# Shaping a minibinder against a DUF4440 protein

The target is a bacterial DUF4440 domain-containing protein.

Target sequence: MSLTDAEMATLESLEESLWKSETRFDLAHQEKVFAPDFFEFGRSGRKYTRDQLVKAERQPIKAKLPLQDFKIHPLDSKNVLITYISEVLYEELERANRCSVWSLTPDGWQLRFHQGTPIP

Starting minibinder: SLIIEVKDGKTYYEDHNGLILEVVAINDDVKIKILNADQDPYKLEGEVIEQDGKRKAEVRAILKDAI

In silico complex, binder last:
């Protein structure tokens, strides 16, 4: 199965919404976008549940957009792996390899998994 | 963030996330502990403020290594 240009643009916009404070920390957006079983392996290797991620304190996100080296890898008709390089200013500028798994549901694409691995 | 009234000694509060916070404010310094969860994933920040004629602290528990 192949994705249309419109579907690819939608997925890129959804991934980028994770890197904008106004959407990342918006409750309605989180409810729509985070799958019920969403979880993350954080940059330190810790696991975070959907509940922890929804309830996370709002903060500025200083991420470079558009996302670098953005690629969509279809896994099957309803599931894709997204990969890219994030560049975010925390205490210092940090680059990381990122991956996300999105599943297509009747309510749209929902985020199932995210992981960032810092690049030395 | 949460704004809580602080007095002499320890003040306890439950935030929106169910974290139980122990807050101590001495002069302009705010010290925060999480009592019911691992502290390591959080950056804990606090600032003393005056609001409604009372000494308060604005406190935050930020997930430091997640999206």
């Amino acid at each position: 199965m192949s994705l249309t240009d419109a579907e690819m643009a939608t997925l890129e916009s959804l991934e980028e919404s994770l890197w904008k404070s106004e959407t990342r920390f918006d409750l309605a957006h989180q409810e729509k976008v985070f799958a019920p079983d969403f979880f993350e392996f954080g940059r330190s290797g810790r696991k975070y549940t959907r509940d922890q991620l929804v309830k996370a304190e709002r903060q500025p996100i200083k991420a470079k957009l558009p996302l670098q080296d953005f690629k969509i890898h279809p896994l099957d008709s309803k599931n894709v792996l997204i990969t890219y390089i994030s560049e975010v200013l925390y205490e210092e500028l940090e680059r990381a390899n990122r991956c996300s798994v999105w599943s297509l549901t009747p309510d749209g694409w929902q985020l199932r998994f995210h992981q960032g691995t810092p690049i030395p | 963030s949460l704004i809580i009234e602080v007095k002499d000694g320890k003040t306890y509060y439950e935030d929106h996330n169910g974290l139980i916070l122990e807050v101590v404010a001495i002069n302009d310094d705010v010290k925060i502990k999480i009592l019911n969860a691992d502290q390591d994933p959080y950056k804990l920040e606090g600032e003393v403020i005056e609001q409604d004629g009372k000494r308060k602290a604005e406190v935050r528990a930020i997930l430091k290594d997640a999206i």

Every structure and binding outcome here is a prediction from a computer model, not a measurement.

## The binder's loops and tail

The binder's P41 sits in a loop, resting against the target's R46 and Y48. Does predicted binding survive P41L intact? Yes, intact, though no better. Leucine leans on the same residues, and the binder's D40 and D65 gain backbone hydrogen bonds to no apparent benefit. The starting design remains the current lead.

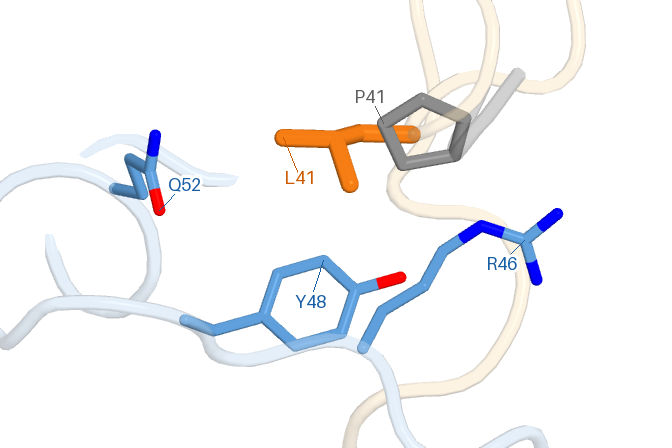
P41L beside the target's R46, Y48 and Q52, with the old side chain gray, the new one orange and target residues blue. Throughout, dashed lines are the polar contacts of just the one model drawn; a bond that most other predictions lack is treated as absent in the text.

The binder's L63 lies in a strand against the target's Y48 and A56, while its terminal I67 nestles among the target's L18, W19, E40 and H114. Were it to carry L63F+I67R, how would it fare? Likely far worse, with no reliable placement on the target. A charge may be unwelcome in that partly greasy pocket, or the ring at 63 too bulky.

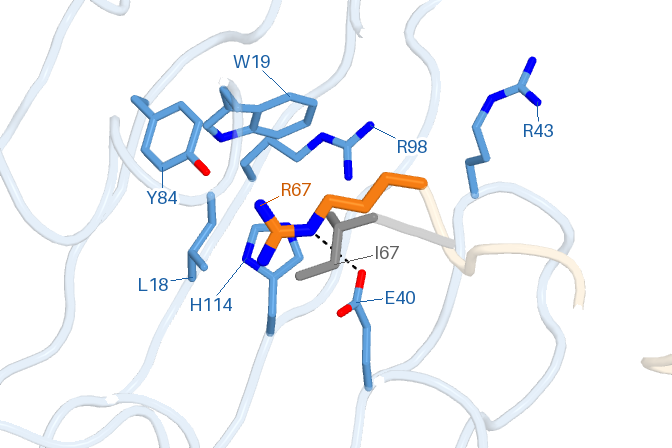
I67R among the target's L18, W19, E40, R43 and H114.

The binder's D38, in a loop, forms a salt bridge with the target's R46, and its strand residue R60 forms one with the target's E57. Is D38H+R60N bad news? Yes, predicted binding suffers, and the model cannot dock the mutant convincingly. Losing complementary charge is a plausible cause, though either substitution could be responsible.

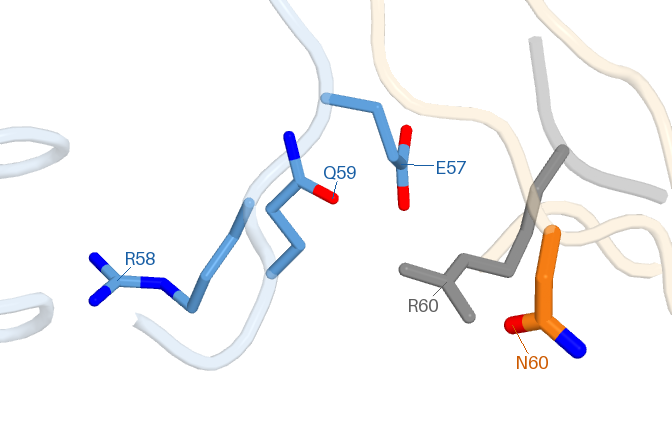
R60N overlaid on the earlier pose, near the target's E57, R58 and Q59.

The binder's loop residue N17 hydrogen-bonds to the backbone of the target's K55, and D65 in its tail bonds to the target's R43, S44 and Y48. Does N17L+D65N make it stickier? No, it is predicted to be far less sticky, and its position becomes uncertain. Leucine's side chain cannot hydrogen-bond, and asparagine lacks the charge that presumably suits the nearby target arginines.

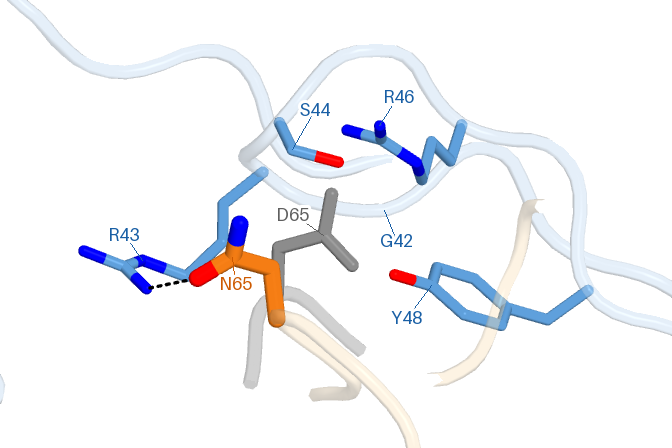
D65N beside the target's R43, S44, R46 and Y48.

The binder's D40 is another loop acid paired with the target's R46. Does binding come through D40N intact? No, it is expected to weaken, and no trustworthy pose emerges. Asparagine keeps roughly the same shape, so the missing negative charge is the likeliest explanation.

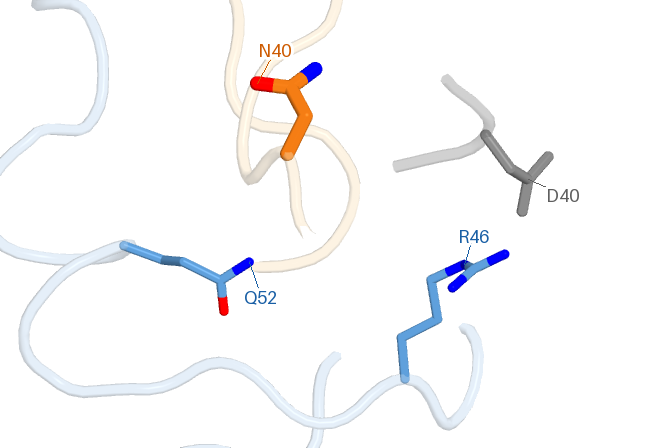
D40N overlaid on the earlier pose, near the target's R46 and Q52.

## Around the target's E57 and Y48

The binder's H16, on a strand, only grazes the target's K55. How would an H16Y mutant fare against the current lead? Likely better. Tyrosine lies against the target's E57 and hydrogen-bonds to it, probably because its longer, hydroxyl-tipped ring reaches a partner that histidine misses. This mutant becomes the current lead.

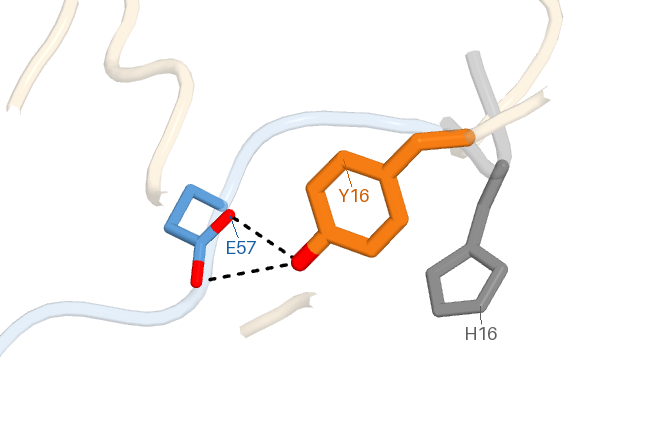
H16Y with the target's E57.

The binder's strand residue A61 makes a backbone hydrogen bond with the target's E57. Is A61P bad news? Yes, modelled binding suffers. Proline still bonds to that residue, and the binder's P41 and Y42 pick up contacts with the target's Q52, but its Y16 and N17 lose their hydrogen bonds and D40 its salt bridge. The cost seems to come from this wider shift, so A61P is set aside.

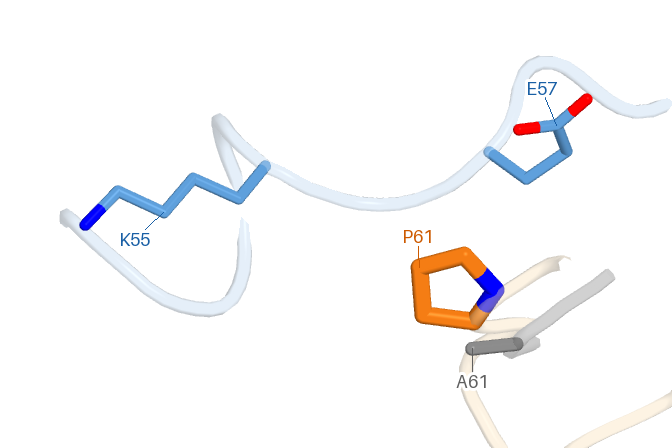
A61P near the target's K55 and E57.

The binder's N17 bonds to the backbone of the target's K55, and its tail residue A66 touches the target's Y48. Does N17G+A66S make it stickier? No, less sticky, the model predicts. Serine keeps the Y48 contact, while glycine hardly reaches K55. The lost hydrogen bond may be the cost, although a polar serine could also suit its spot poorly.

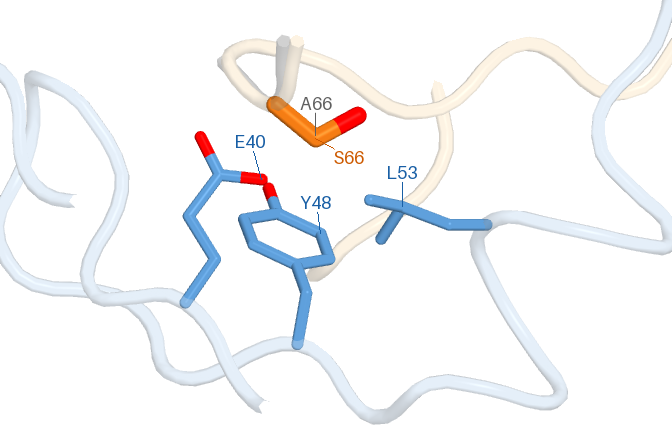
A66S among the target's E40, Y48 and L53.

In the current lead, the binder's P41 only brushes the target's R46 and Y48, and its strand residue I62 rests on the target's E57 and Q59. Does predicted binding survive P41L+I62Y? Yes, and it improves. Leucine settles onto R46 and Y48 and adds a backbone hydrogen bond to the latter, while tyrosine keeps isoleucine's partners.

Since P41L alone was neutral earlier, the broader face of tyrosine may be what helps, but I62Y is never tried alone. Both substitutions are carried forward.

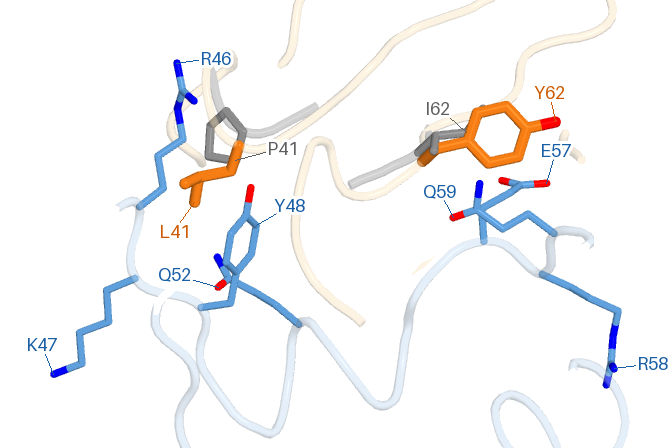
P41L+I62Y with the target's R46, Y48, E57 and Q59.

The binder's Y62 now covers the target's E57 and Q59, and its L63 fits against the target's Y48, L53 and A56. Were it to carry Y62D+L63F, how would it do? Likely far worse than the current lead. Aspartate keeps only Q59, phenylalanine leaves L53 and A56, and the binder's Y16 lets go of E57. An acid next to E57 is probably repelled, and the ring may fit poorly where leucine sat.

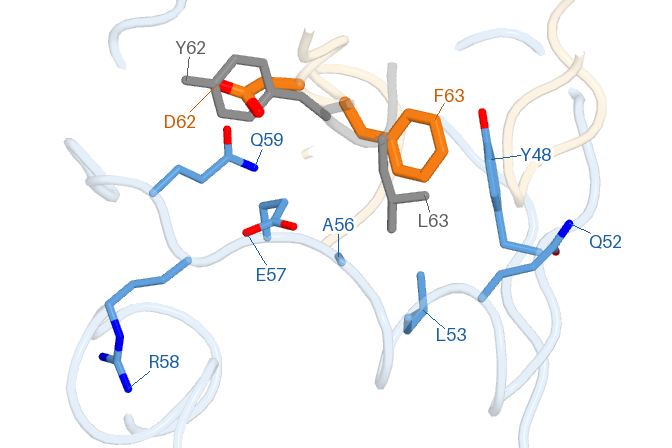
Y62D+L63F with the target's Y48, L53, A56, E57 and Q59.

The binder's D40 makes a backbone hydrogen bond with the target's R46, and its L41 lies across the target's R46 and Y48. Does D40A+L41A spell trouble? Yes, predicted binding suffers badly. The alanines keep the Y48 contact but scarcely meet R46, and the binder's Y16 and R60 lose their bonds to the target's E57. Stripping both charge and bulk from this loop seems to unsettle the wider interface.

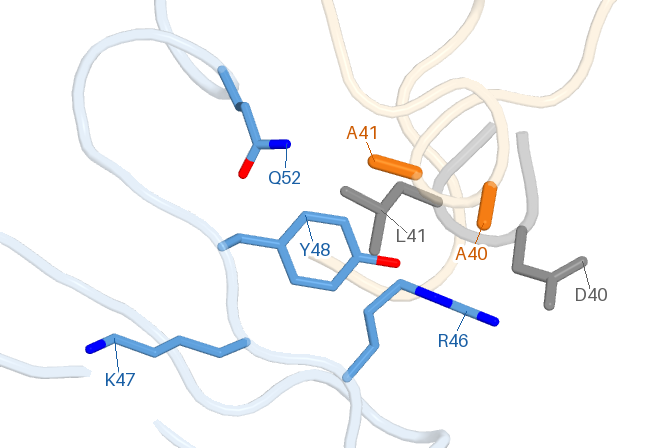
D40A+L41A near the target's R46, K47, Y48 and Q52.

The binder's Y42 sits on a strand, in only faint contact with the target's Q52. Does Y42R make it stickier? No, less sticky in the model. Arginine finds no lasting partner, and the binder's Y16, N17 and D40 lose hydrogen bonds. The tyrosine may help hold the binder in shape, or extra positive charge may sit badly near a basic patch of the target.

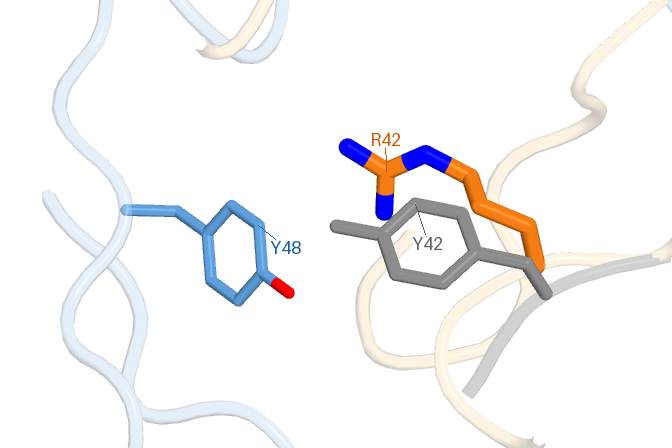
Y42R near the target's Y48, with the old binder overlaid on the new pose.

## The W19 pocket and the E57 edge

The binder's loop residue A37 has no regular contact with the target, while its I67 occupies the pocket formed by the target's L18, W19, E40 and H114. Does binding hold up under A37V+I67L? Yes, and it is predicted to improve. Valine just brushes the target's Q52, and leucine keeps the pocket contacts while reaching the target's L53. Its different branching may fit better, though valine could contribute too. The pair joins the current lead.

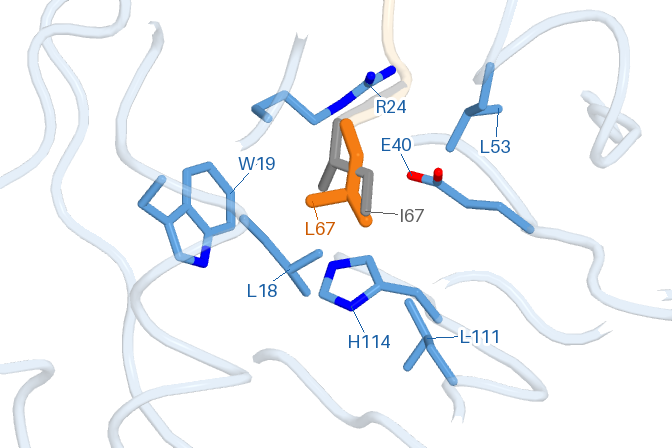
I67L among the target's L18, W19, E40, L53 and H114.

The binder's A61 still makes its backbone bond with the target's E57. How would A61P fare in this newer background? Likely on par with the current lead, which stays unchanged. Proline rests against E57, and although some packing is lost, the binder's Y16 and N17 keep their hydrogen bonds. The intervening substitutions may help the interface absorb a change that hurt before.

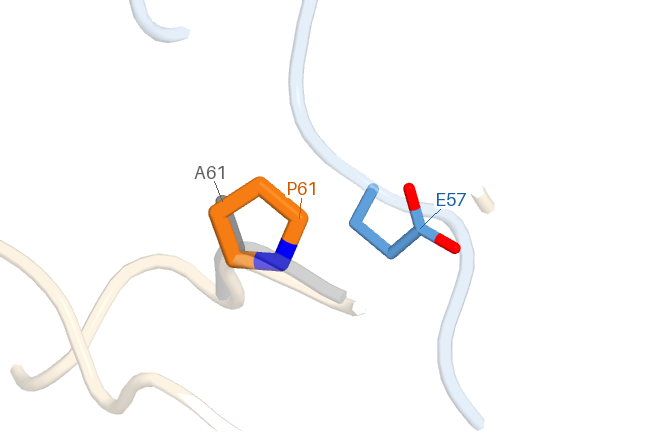
A61P beside the target's E57.

The binder's R60 lies along the target's E57 and forms a salt bridge with it. Is R60N on its own bad news? No, the prediction is neutral, and the lead keeps arginine. Asparagine still touches E57, so the salt bridge looks dispensable here. That casts suspicion on D38H in the earlier pair, although the background has since changed.

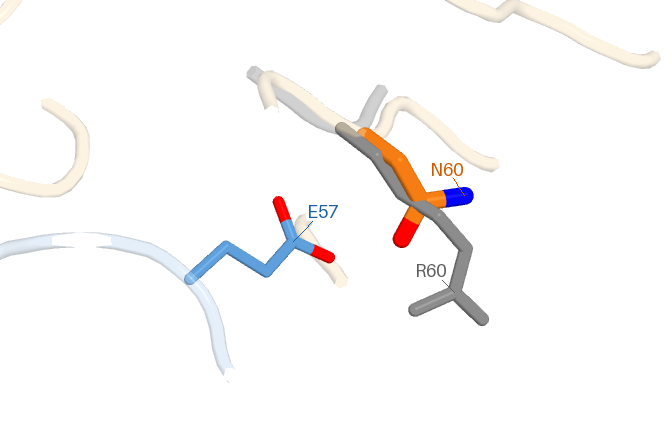
R60N beside the target's E57.

The binder's Y16 packs against and bonds to the target's E57, and its L67 fills the pocket by the target's W19 and L53. Does Y16A+L67I make it stickier? No, far less sticky by prediction. Alanine loses touch with the target, isoleucine stays in the pocket without reaching L53, and the binder's A61 loses its bond to E57. Given what tyrosine added on its own, its removal probably explains part of the drop.

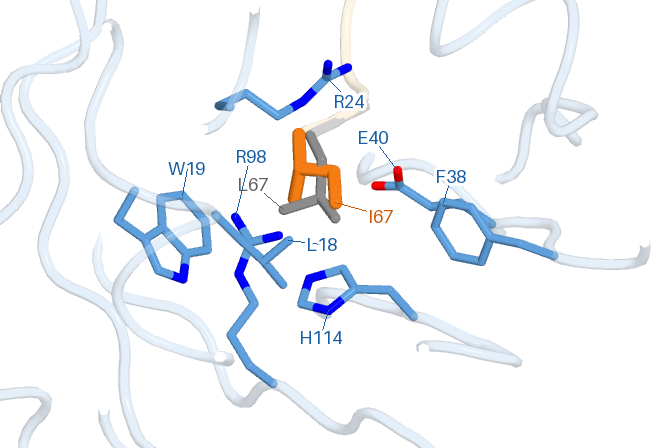
L67I among the target's L18, W19, R24, E40 and H114.

## Facing the target's R46 and E57

The binder's A61 has its backbone bond to the target's E57, while its loop residue K64 sits near a like charge, the target's R46. Does predicted binding survive A61V+K64V intact? No, it weakens. V61 still bonds to E57 and V64 packs against R46, but the binder's Y16 and N17 lose their hydrogen bonds. Any relief of repulsion is apparently outweighed by that shift, which either valine could cause.

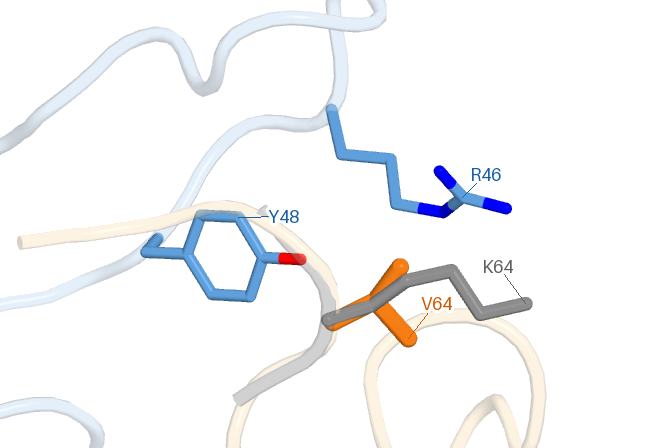
K64V near the target's R46 and Y48.

That leaves the binder's K64 facing the target's R46. Were the binder to carry K64R, how would it fare? Likely better, and this mutant becomes the current lead. Arginine still sits near a like charge, and the binder's D65 even loses some packing on the target's S44 and Y48. The contacts do not explain the gain.

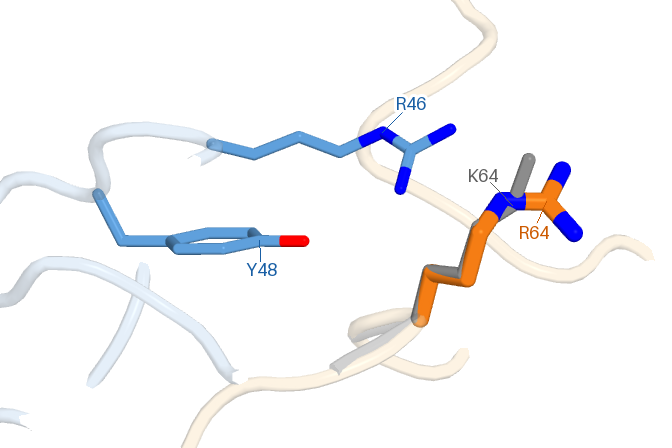
K64R near the target's R46 and Y48.

The binder's Y16 still lies against the target's E57, hydrogen-bonded to it. Is Y16R bad news? Yes, predicted binding suffers badly. Despite its complementary charge, arginine makes no lasting contact with the target, and the binder's A61 loses its backbone bond to E57. The site appears to favor tyrosine's rigid ring and hydroxyl over a flexible positive side chain.

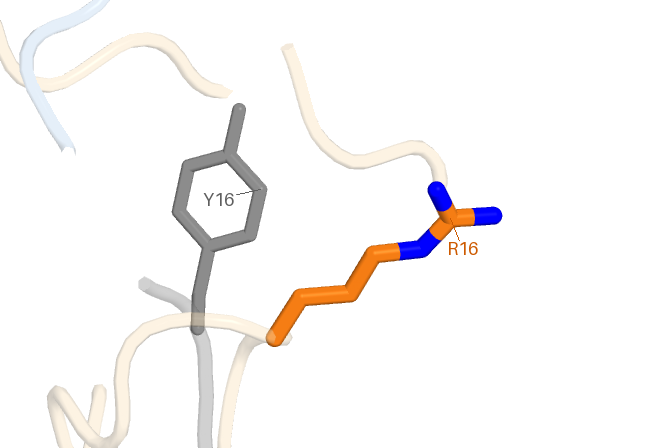
Y16R, with the old binder overlaid on the new pose.

## What this target wants

The best design overall carries H16Y+A37V+P41L+I62Y+K64R+I67L. It is predicted to bind far better than the starting design, with a confidently modelled interface.

Final sequence: SLIIEVKDGKTYYEDYNGLILEVVAINDDVKIKILNVDQDLYKLEGEVIEQDGKRKAEVRAYLRDAL

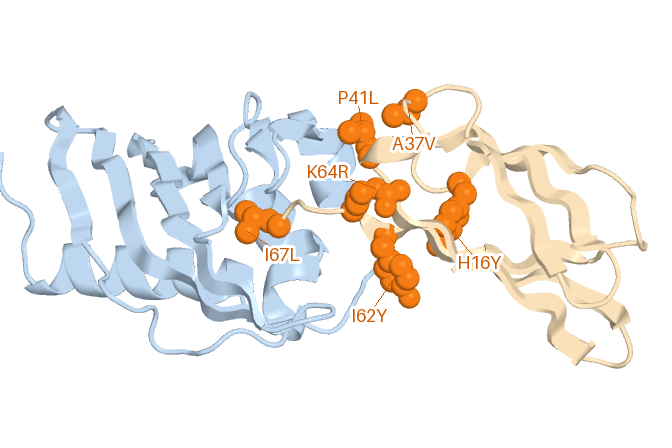
The final complex, with the target pale blue, the binder pale orange and the substituted side chains as orange spheres.

Around the target's E57, the predictions favor tyrosine at binder position 16, the clearest single lesson, since histidine and arginine both do worse. They also favor tyrosine at 62, covering the target's E57 and Q59, and asparagine at 17, bonding to the backbone of the target's K55, though both rest on paired substitutions. Binder position 60 tolerates asparagine, while alanine is the safest choice at 61.

Around the target's R43, R46 and Y48, the predictions favor keeping the binder's acids. D40 has direct support, while D38 and D65 are changed only in pairs. Leucine at binder position 41 lies across R46 and Y48, and arginine outperforms lysine at 64 for reasons the contacts leave open.

The binder's end appears to need medium-sized hydrophobic side chains: leucine at 63 against the target's Y48, L53 and A56, and leucine at 67 in the pocket lined by the target's L18, W19 and H114.

The predictions argue against arginine at binder positions 16 and 42 and against neutralizing D40. Phenylalanine at 63, aspartate at 62 and arginine at 67 appear only in pairs that fare far worse, so they are best avoided too. Across many of the weaker mutants, the recurring warning sign is the binder's Y16 slipping away from the target's E57, even when the substitution lies elsewhere.